# Side-chain swaps in a minibinder against TIM50

The target was the mitochondrial import inner membrane translocase subunit TIM50, from Pentapetalae.

Target sequence: MAEGKSTDSSLKLKSVINDDDSKDNEEDKGDLPDDLSLEKISLKVPKKKLLILCLGGLLCHRVCIRRGSGNVQTNRRPDASYGSFKVYKRPFCDDFVKFCFERFEVGIWSSAREWYMNDALDGVMRGFRSKLLFAWDQDRCTDSGFKTLENKKKPIFLKQFKQLSALSWCKGQDTSLNTLLIDNDPYKSLLNPSHTAIFPDEYTVDCATDSALGPEGDLRVFLEGLADAKDVPSYVKDHPFGNPAITPLHPDWDFYSKIVRRHSKEPIVN

Starting binder sequence: SEDERIIEMVQRSGDLFDRMLDLFDLLENSGDSDAFEAILRELPISDEEKRAFSAWLRRLAETGEFEDILDQILQK

Here is the predicted structure of the unmutated complex.
């Protein structure tokens, strides 16, 4: 499904088992360190926050090429072409990706089908793909059963943090405190804790002067502060970014609340 | 619905998606019936699916809804 297999959640934490019951020898470095040490090292070392990125609209713009008039006209040469699609990387994408891996654990989560996500992924990641904690496609999203308000044929897929429990990285921690989701569409985080996502405006290739990912760009600066913050929700609350989350104050809350009720389920009777 | 079933079918692979684009382009730009039928004939789907697919594409051309369908299928 995701690329989670490429790294390994099979790694064991390295740590010292503090029961003095066993360790009085020097030559055990092969056994105990192999299994328990990896787990204990992970528990002792503060983990970087997890940054979950989408692809289109954030890191690139993918243009479907139809004969006649395509969706977007541009004179810019695409960075890649796959089948019927051209991929245009957002300005500063490579430097931004490098920054993300220096400061965060990074996952990719796209609401696209696997073949469509994979066509762009290697070019956008430029050699960093093997360092991703995961690369998830539509199969990991929750199909809400509803369609968007702006396109009544487009399904609303949700990116629920509960899916993160499949990752060994999440063992023993509350991911709502150290994980940020970035997506252009506020509804993607509808079932996640407050202040765990930001929603930048969509990038398209006709934005020739876009600099949001650059060293002084607003998204880059936001993330530099986040990397050092105490926790994600406090930082996001204090530093609003992009479009607002969907809350009961949203003009269309009557619609979005239906999605929340369908998926919150816990019948009161139990 | 039948439309949702066809939409799921064309998303099974990039090849089927690309053939949908080719077929719709033939309908909209040239009307080349021979080329359309040649591509449709070679799709690895059943004859019933081919008939439903062809009818669906023609409906999209009549209603002008193809771009909305692309937005439905292509998540960012």
């Amino acid at each position: 499904m995701a690329e989670g297999k490429s790294t390994d959640s099979s790694l064991k934490l390295k740590s010292v088992i503090n029961d003095d019951d066993s360790k009085d020898n020097e030559e055990d470095k092969g056994d105990l360190p192999d299994d328990l040490s990896l787990e204990k090292i992970s528990l002792k070392v503060p983990k970087k926050k997890l940054l979950i990125l989408c692809l289109g609209g954030l890191l690139c713009h993918r243009v479907c090429i139809r004969r006649g008039s395509g969706n977007v006209q541009t004179n810019r040469r695409p960075d890649a072409s796959y089948g019927s699609f051209k991929v245009y990387k957002r300005p500063f994408c490579d430097d931004f990706v490098k920054f993300c891996f220096e400061r965060f654990e990074v996952g990719i989560w796209s609401s696209a089908r696997e073949w469509y996500m994979n066509d762009a992924l290697d070019g956008v990641m430029r050699g960093f793909r093997s360092k991703l904690l995961f690369a998830w496609d539509q199969d990991r999203c929750t199909d809400s059963g509803f369609k968007t308000l702006e396109n009544k044929k487009k399904p609303i897929f949700l990116k629920q943090f509960k899916q993160l429990s499949a990752l060994s990285w999440c063992k023993g921690q509350d991911t709502s405190l150290n994980t940020l989701l970035i997506d252009n569409d506020p509804y993607k985080s509808l079932l996640n804790p407050s202040h765990t996502a930001i929603f930048p405006d969509e990038y398209t290739v006709d934005c020739a002067t876009d600099s949001a990912l650059g060293p002084e760009g607003d998204l880059r600066v936001f993330l530099e502060g986040l990397a050092d913050a105490k926790d994600v929700p406090s930082y996001v609350k204090d530093h609003p970014f992009g479009n607002p989350a969907i809350t009961p104050l949203h003009p269309d809350w009557d619609f979005y609340s239906k999605i929340v009720r369908r998926h919150s389920k816990e019948p009161i009777v139990n | 619905s039948e439309d949702e079933r066809i939409i799921e079918m064309v998303q099974r692979s990039g090849d089927l998606f690309d053939r949908m684009l080719d077929l719709f382009d033939l309908l909209e730009n040239s009307g080349d019936s021979d080329a359309f039928e040649a591509i449709l004939r070679e799709l690895p789907i059943s004859d019933e699916e081919k008939r439903a697919f062809s009818a669906w594409l023609r409906r999209l051309a009549e209603t002008g809804e193809f771009e909305d369908i692309l937005d439905q299928i292509l998540q960012k």

Every structure and every binding effect reported here was predicted by computation, and none was measured.

## 1. Glu8→Asp

The binder was changed by Glu8→Asp, in helix 1. What followed for predicted binding was no net effect, and the starting binder remained the current lead. Glu8 had formed a salt bridge with the target's Arg113, and Asp8 formed the same one. The two side chains carry the same charge and differ only in length, which probably explains why the swap mattered so little.

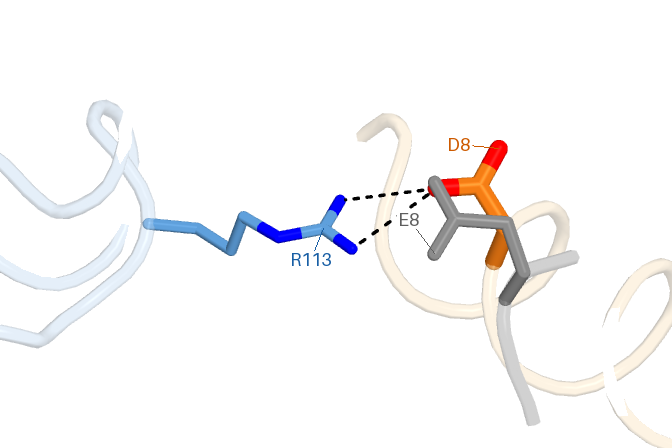
Close-up of Glu8→Asp, with the old side chain in gray, the new one in orange and the target's Arg113 in blue. Dashes in these pictures mark polar contacts in a single prediction; the discussion ignores those that don't recur across predictions.

## 2. Asp18→Glu

With Asp18→Glu installed in helix 2, the binder was predicted to prove superior, and this design became the current lead. Asp18 had made a single hydrogen bond to the target's Ser84. Glu18 kept a hydrogen bond to that residue, added one to its backbone, and lay against Gly83 and Ser84. Nearby, the binder's Asp22 and Asp25 gained salt bridges with the target's Arg66, while Phe24 and Phe66 lost their contact with it. The longer acid probably suited this loop because it could reach more of it without giving up its negative charge.

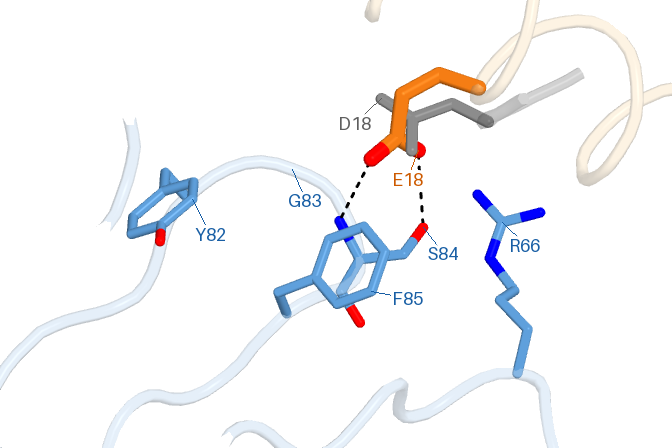
Close-up of Asp18→Glu with the target's Arg66, Tyr82, Gly83, Ser84 and Phe85.

## 3. Gln11→Ser

In the Gln11→Ser design, altered in helix 1, recognition of the target was predicted to improve over the current lead, whose place it took. Gln11 had rested against the target's Arg113, and its backbone had hydrogen-bonded to Trp115. Ser11 preserved both contacts and added a hydrogen bond to Arg113. The neighboring Arg12 of the binder gained a salt bridge with the target's Asp139, although it also came near the like-charged Arg113. In exchange, Asp25 lost its salt bridge with Arg66, and Gln72 lost its contact with Lys153. A small polar side chain appeared to fit here, though the changes elsewhere may have contributed.

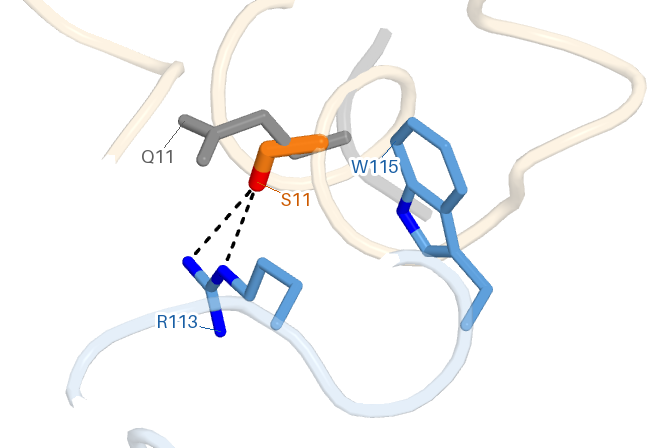
Close-up of Gln11→Ser with the target's Arg113 and Trp115.

## 4. Glu8→Arg with Leu70→Phe

The next design paired Glu8→Arg in helix 1 with Leu70→Phe in helix 5; its predicted affinity decreased relative to the current lead, which was retained. Glu8 had held the target's Arg113 in a salt bridge, whereas Arg8 kept only a slight contact with it. Phe70 touched Cys64 as well as Arg67, the one target residue that Leu70 had met. Placing arginine opposite arginine probably did harm, since like charges repel, but the pair was not separated and the phenylalanine may have shared in the loss.

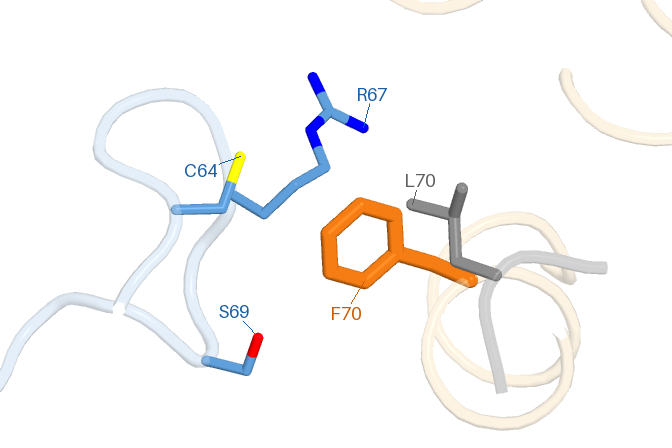
Close-up of Leu70→Phe with the target's Cys64, Arg67 and Ser69.

## 5. Ser11→Trp with Gln75→Lys

Applied together to the current lead, Ser11→Trp in helix 1 and Gln75→Lys in the C-terminal loop were predicted to be strongly detrimental to binding, and the lead stood. Trp11 lay against the target's Arg113, Trp115 and Tyr116 and kept the backbone hydrogen bond to Trp115, but the hydrogen bond from Ser11 to Arg113 was gone. Gln75 had hydrogen-bonded to Ser111 and nestled against Ser111, Ala112 and Phe157. Lys75 gave all of that up for a marginal contact with Lys154, another positive residue. The lost polar contacts probably contributed, though the two swaps cannot be told apart.

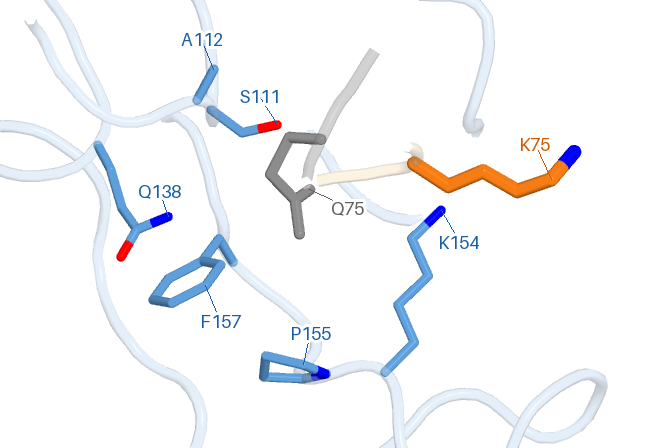
Close-up of Gln75→Lys with the target's Ser111, Ala112, Gln138, Lys154, Pro155 and Phe157.

## 6. Lys76→Tyr

Seemingly, the predicted affinity of the Lys76→Tyr design, altered at the C-terminal residue, was lower than that of the current lead, which was kept. Lys76 had formed a salt bridge with the target's Asp185, backbone hydrogen bonds to Gly56 and Arg62, and contacts with Gly56, Asn184 and Glu202, despite lying near the like-charged Lys154. Tyr76 retained none of these and made only a backbone hydrogen bond to Lys154. An uncharged ring could not replace the salt bridge, which may account for part of the loss.

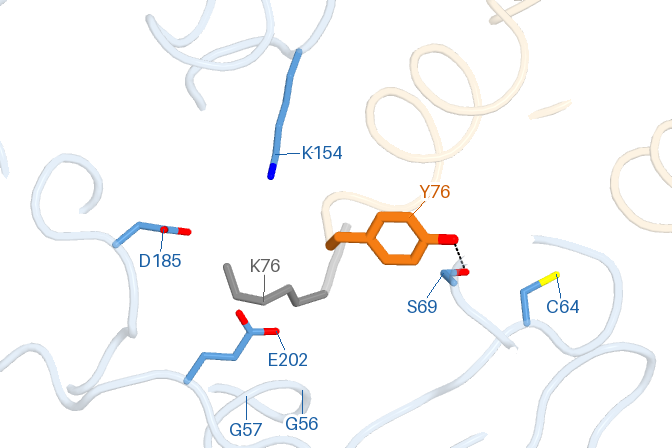
Close-up of Lys76→Tyr with the target's Gly56, Gly57, Cys64, Ser69, Lys154, Asp185 and Glu202.

## 7. Glu18→Gln with Lys76→Asp

The binder was changed by Glu18→Gln in helix 2 and Lys76→Asp at the C-terminus. What followed for predicted binding was no net effect, so the lead was unchanged. Gln18 kept both hydrogen bonds to the target's Ser84, one of them to its backbone, and still lay against Gly83. Asp76 exchanged the contacts of Lys76 for a salt bridge with Arg62 and a hydrogen bond to Tyr116. The binder also settled somewhat differently on the target, and the salt bridge between its Arg12 and Asp139 was lost. An acid beside Arg62 was a sensible match of charge, but gains and losses may have offset one another.

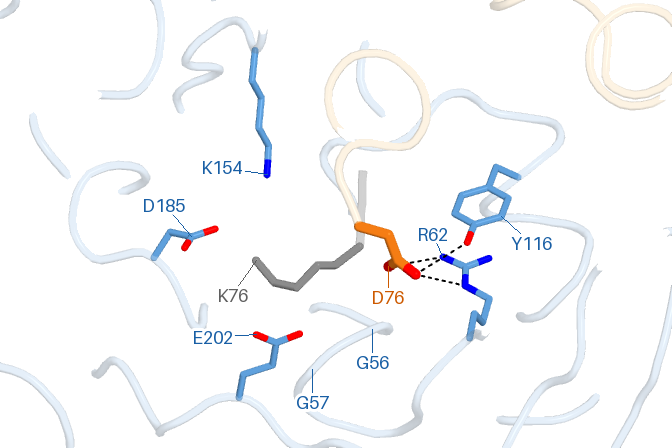
Close-up of Lys76→Asp with the target's Gly56, Gly57, Arg62, Tyr116, Lys154, Asp185 and Glu202.

## 8. Phe17→Leu with Leu74→Lys

With Phe17→Leu in helix 2 and Leu74→Lys in helix 5 installed, the binder was predicted to prove far inferior, and the current lead was retained. The contacts at the two positions hardly showed why. Leu17 still met the target's Phe85 and Trp115, as Phe17 had, and Lys74 still met Phe85 and Tyr116, as Leu74 had. The likeliest reason is that a charged lysine was a poor substitute for a greasy side chain between aromatic residues, but the loss of the ring at position 17 may also have counted.

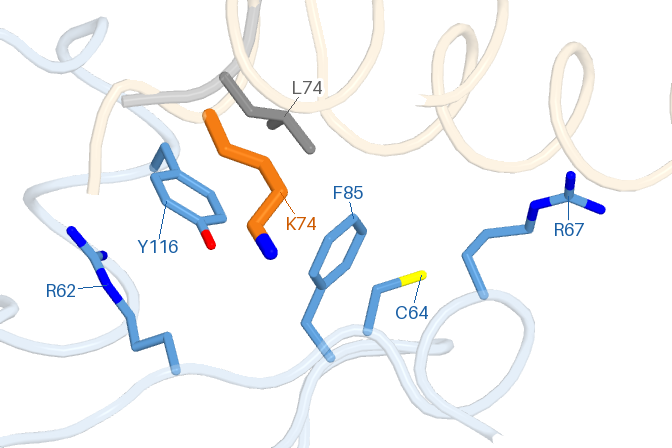
Close-up of Leu74→Lys with the target's Arg62, Cys64, Arg67, Phe85 and Tyr116.

## 9. Ser11→Thr

In the Ser11→Thr design, recognition of the target was predicted to be poorer than in the current lead, which stayed in place. Thr11 reproduced every contact of Ser11: the hydrogen bond to the target's Arg113, the contact with that residue and the backbone hydrogen bond to Trp115. Farther away, the binder lost salt bridges from Arg12 to Asp139 and from Asp71 to Arg67, but gained others from Glu18 and Asp25 to Arg66. These contacts do not explain the result. The extra methyl group of threonine may have been unwelcome, but nothing showed this directly.

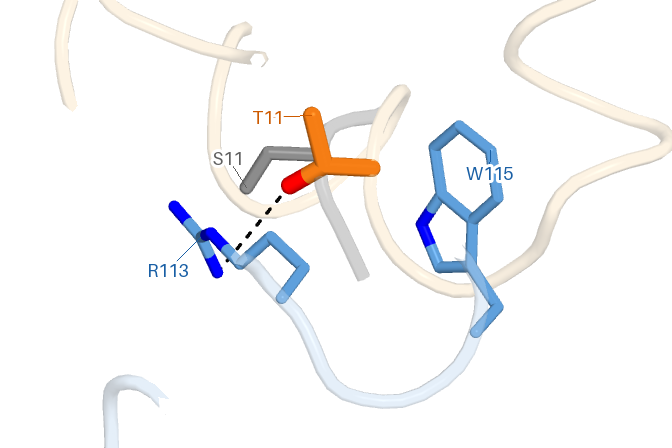
Close-up of Ser11→Thr with the target's Arg113 and Trp115.

## 10. Leu70→Arg

For Leu70→Arg in helix 5, predicted affinity decreased relative to the current lead, which was kept. Leu70 had rested against the target's Arg67. Arg70 left that residue, touched Cys64 instead and hydrogen-bonded to Ser69. The binder's Asp71 also lost its salt bridge with Arg67, although Glu65 gained one with Lys153. A further positive charge probably sat badly in a region already rich in arginine.

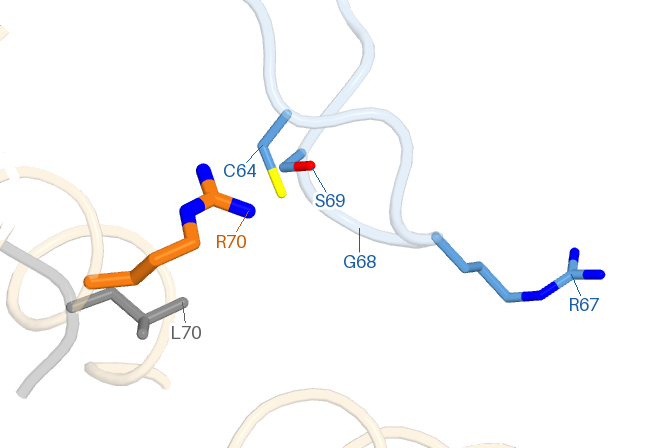
Close-up of Leu70→Arg with the target's Cys64, Arg67, Gly68 and Ser69.

## 11. Gln72→Ala with Lys76→Glu

Applied together to the current lead, Gln72→Ala in helix 5 and Lys76→Glu at the C-terminus were predicted to be beneficial for binding, and the design became the new lead. Gln72 had made only loose contact with the target's Lys147, Lys153 and Pro155, whereas Ala72 lay against Lys153 and Lys154. Glu76 gave up the salt bridge of Lys76 with Asp185, but formed one with Arg62, hydrogen-bonded to the backbone of Gly56 and rested against Tyr116. Elsewhere, Asp3 and Glu4 of the binder gained salt bridges with Lys153 and Lys147, while Ser11 lost its hydrogen bond to Arg113. The acid's match to Arg62 probably helped, but the share of each swap is unknown.

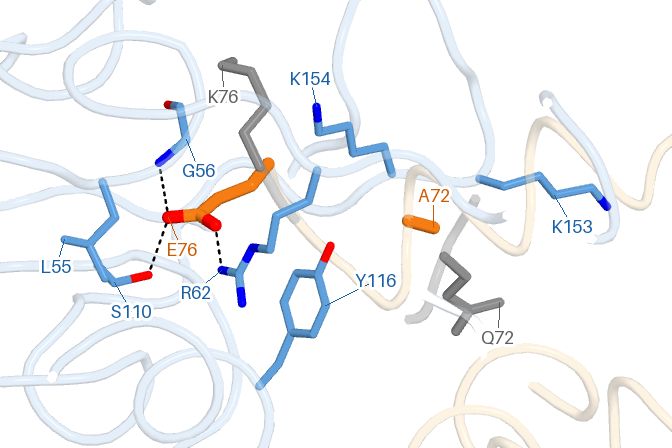
Close-up of Gln72→Ala and Lys76→Glu with the target's Leu55, Gly56, Arg62, Ser110, Tyr116, Lys153 and Lys154.

## 12. Glu4→Asp with Ala35→Glu

Seemingly, the predicted affinity of the design with Glu4→Asp in helix 1 and Ala35→Glu in helix 3 was the same as that of the current lead, which was not replaced. Asp4 kept the salt bridge that Glu4 had made with the target's Lys147. Position 35 had no lasting contact with the target before or after the swap. Preserved charge at one site and distance from the target at the other probably explain the small effect.

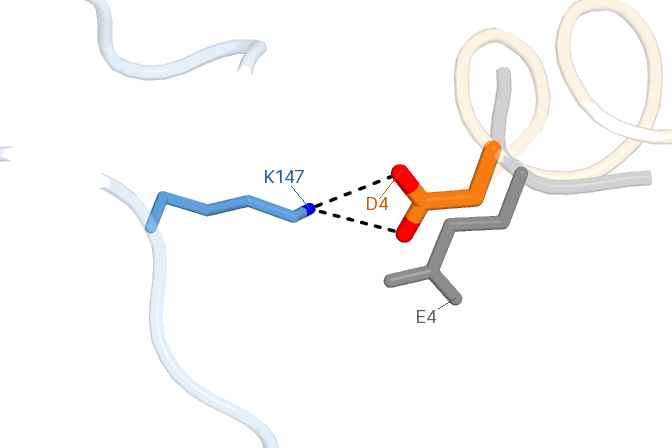
Close-up of Glu4→Asp with the target's Lys147.

## 13. Leu21→Val

The binder was changed by Leu21→Val, in helix 2. What followed for predicted binding was no net effect, and the lead was kept. Val21 lay against the target's Arg66 just as Leu21 had. Salt bridges from Glu18 and Asp25 to Arg66 disappeared, yet the prediction hardly moved. Both side chains are greasy and similar in size, so this spot probably tolerates either.

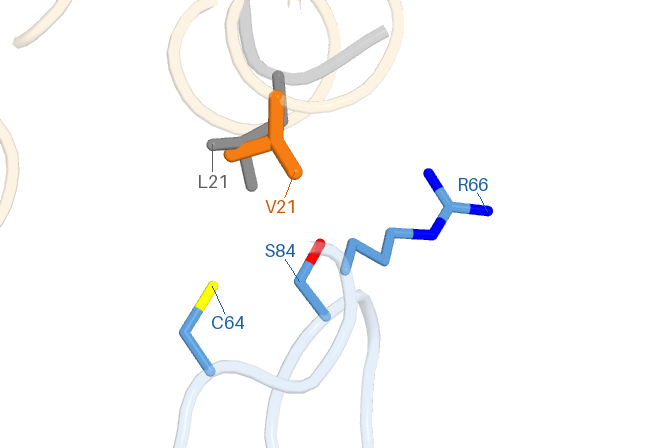
Close-up of Leu21→Val with the target's Cys64, Arg66 and Ser84.

## 14. Glu18→Arg with Leu74→Phe

With Glu18→Arg in helix 2 and Leu74→Phe in helix 5 installed, the binder was predicted to prove inferior, and the current lead was retained. Glu18 had formed a salt bridge with the target's Arg66, hydrogen bonds to Ser84 and its backbone, and contacts with Gly83 and Ser84. Arg18 kept only a faint touch on Ser84. Phe74 held the contacts of Leu74 with Phe85 and Tyr116 and added Cys64. Reversing the charge near Arg66 was probably costly, though any effect of the phenylalanine remained hidden.

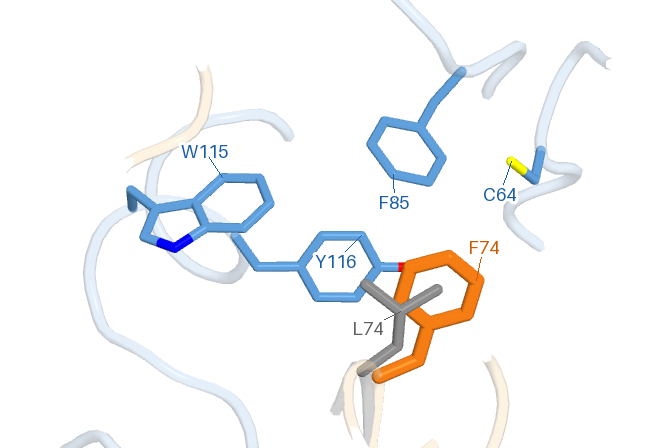
Close-up of Leu74→Phe with the target's Cys64, Phe85, Trp115 and Tyr116.

## 15. Asp68→Ala with Leu74→Met

In the design with Asp68→Ala and Leu74→Met, both in helix 5, recognition of the target was predicted to equal that of the current lead, which was kept. Ala68 retained the backbone hydrogen bond to the target's Asn151 but lost the side-chain contact with it. Met74 met Phe85 and Tyr116, as Leu74 had. Methionine is also greasy and flexible, which probably made it a fair stand-in.

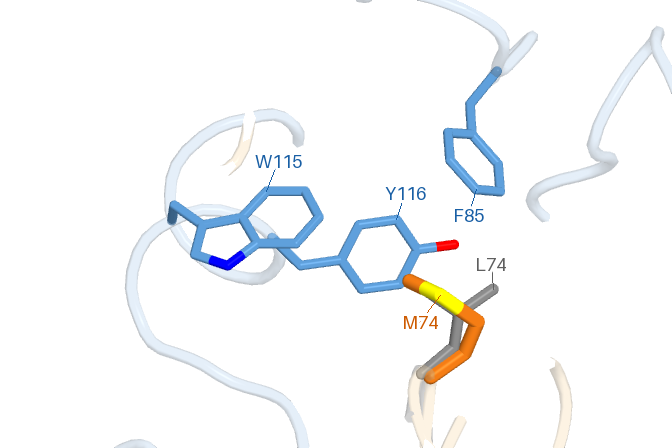
Close-up of Leu74→Met with the target's Phe85, Trp115 and Tyr116.

## The resulting binder and what this target wants

The best design overall was the one from the eleventh trial, which carried Gln11→Ser, Asp18→Glu, Gln72→Ala and Lys76→Glu. It was predicted to bind far better than the starting binder.

Final binder sequence: SEDERIIEMVSRSGDLFERMLDLFDLLENSGDSDAFEAILRELPISDEEKRAFSAWLRRLAETGEFEDILDAILQE

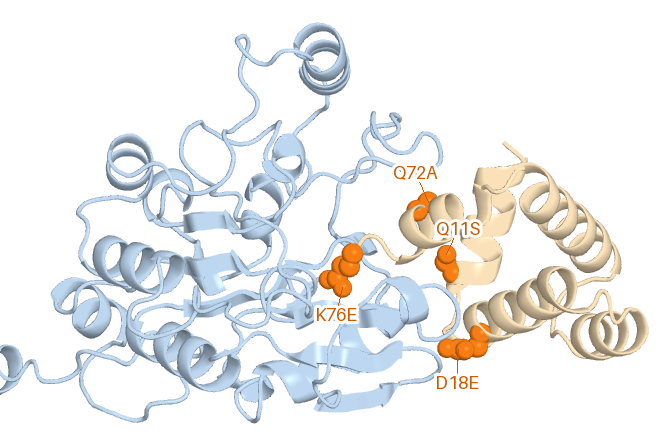
The whole final complex, with the target in pale blue, the binder in pale orange and the side chains that differ from the start as orange spheres.

The predictions favored a binder that answers the positive face of TIM50 with acids. Positions 4 and 8 call for a negative side chain facing the target's Lys147 and Arg113, and aspartate and glutamate appeared interchangeable there. Position 18 favored glutamate over aspartate, for its reach to Ser84 and Arg66. At position 76, glutamate facing Arg62 belonged to the best design, though it was tested only alongside Gln72→Ala; tyrosine alone did worse than lysine.

Between these charges, the interface wants greasy side chains. Leucine served well at position 74, against Phe85 and Tyr116, and methionine seemed acceptable. Leucine or valine suited position 21, and leucine was the best choice tried at position 70. Phenylalanine at position 17 is best kept, although its replacement was tested only beside a damaging partner or partners in the same design. Position 11 favored serine over glutamine and threonine, and tryptophan appeared only in a much weaker pair.

What to avoid, above all, is added positive charge opposite the target's arginines and lysines. Arginine at position 70 was predicted to weaken binding by itself, and the designs with arginine at 8 or 18, or lysine at 74 or 75, all fell behind, though each of those carried a second swap that may share the blame.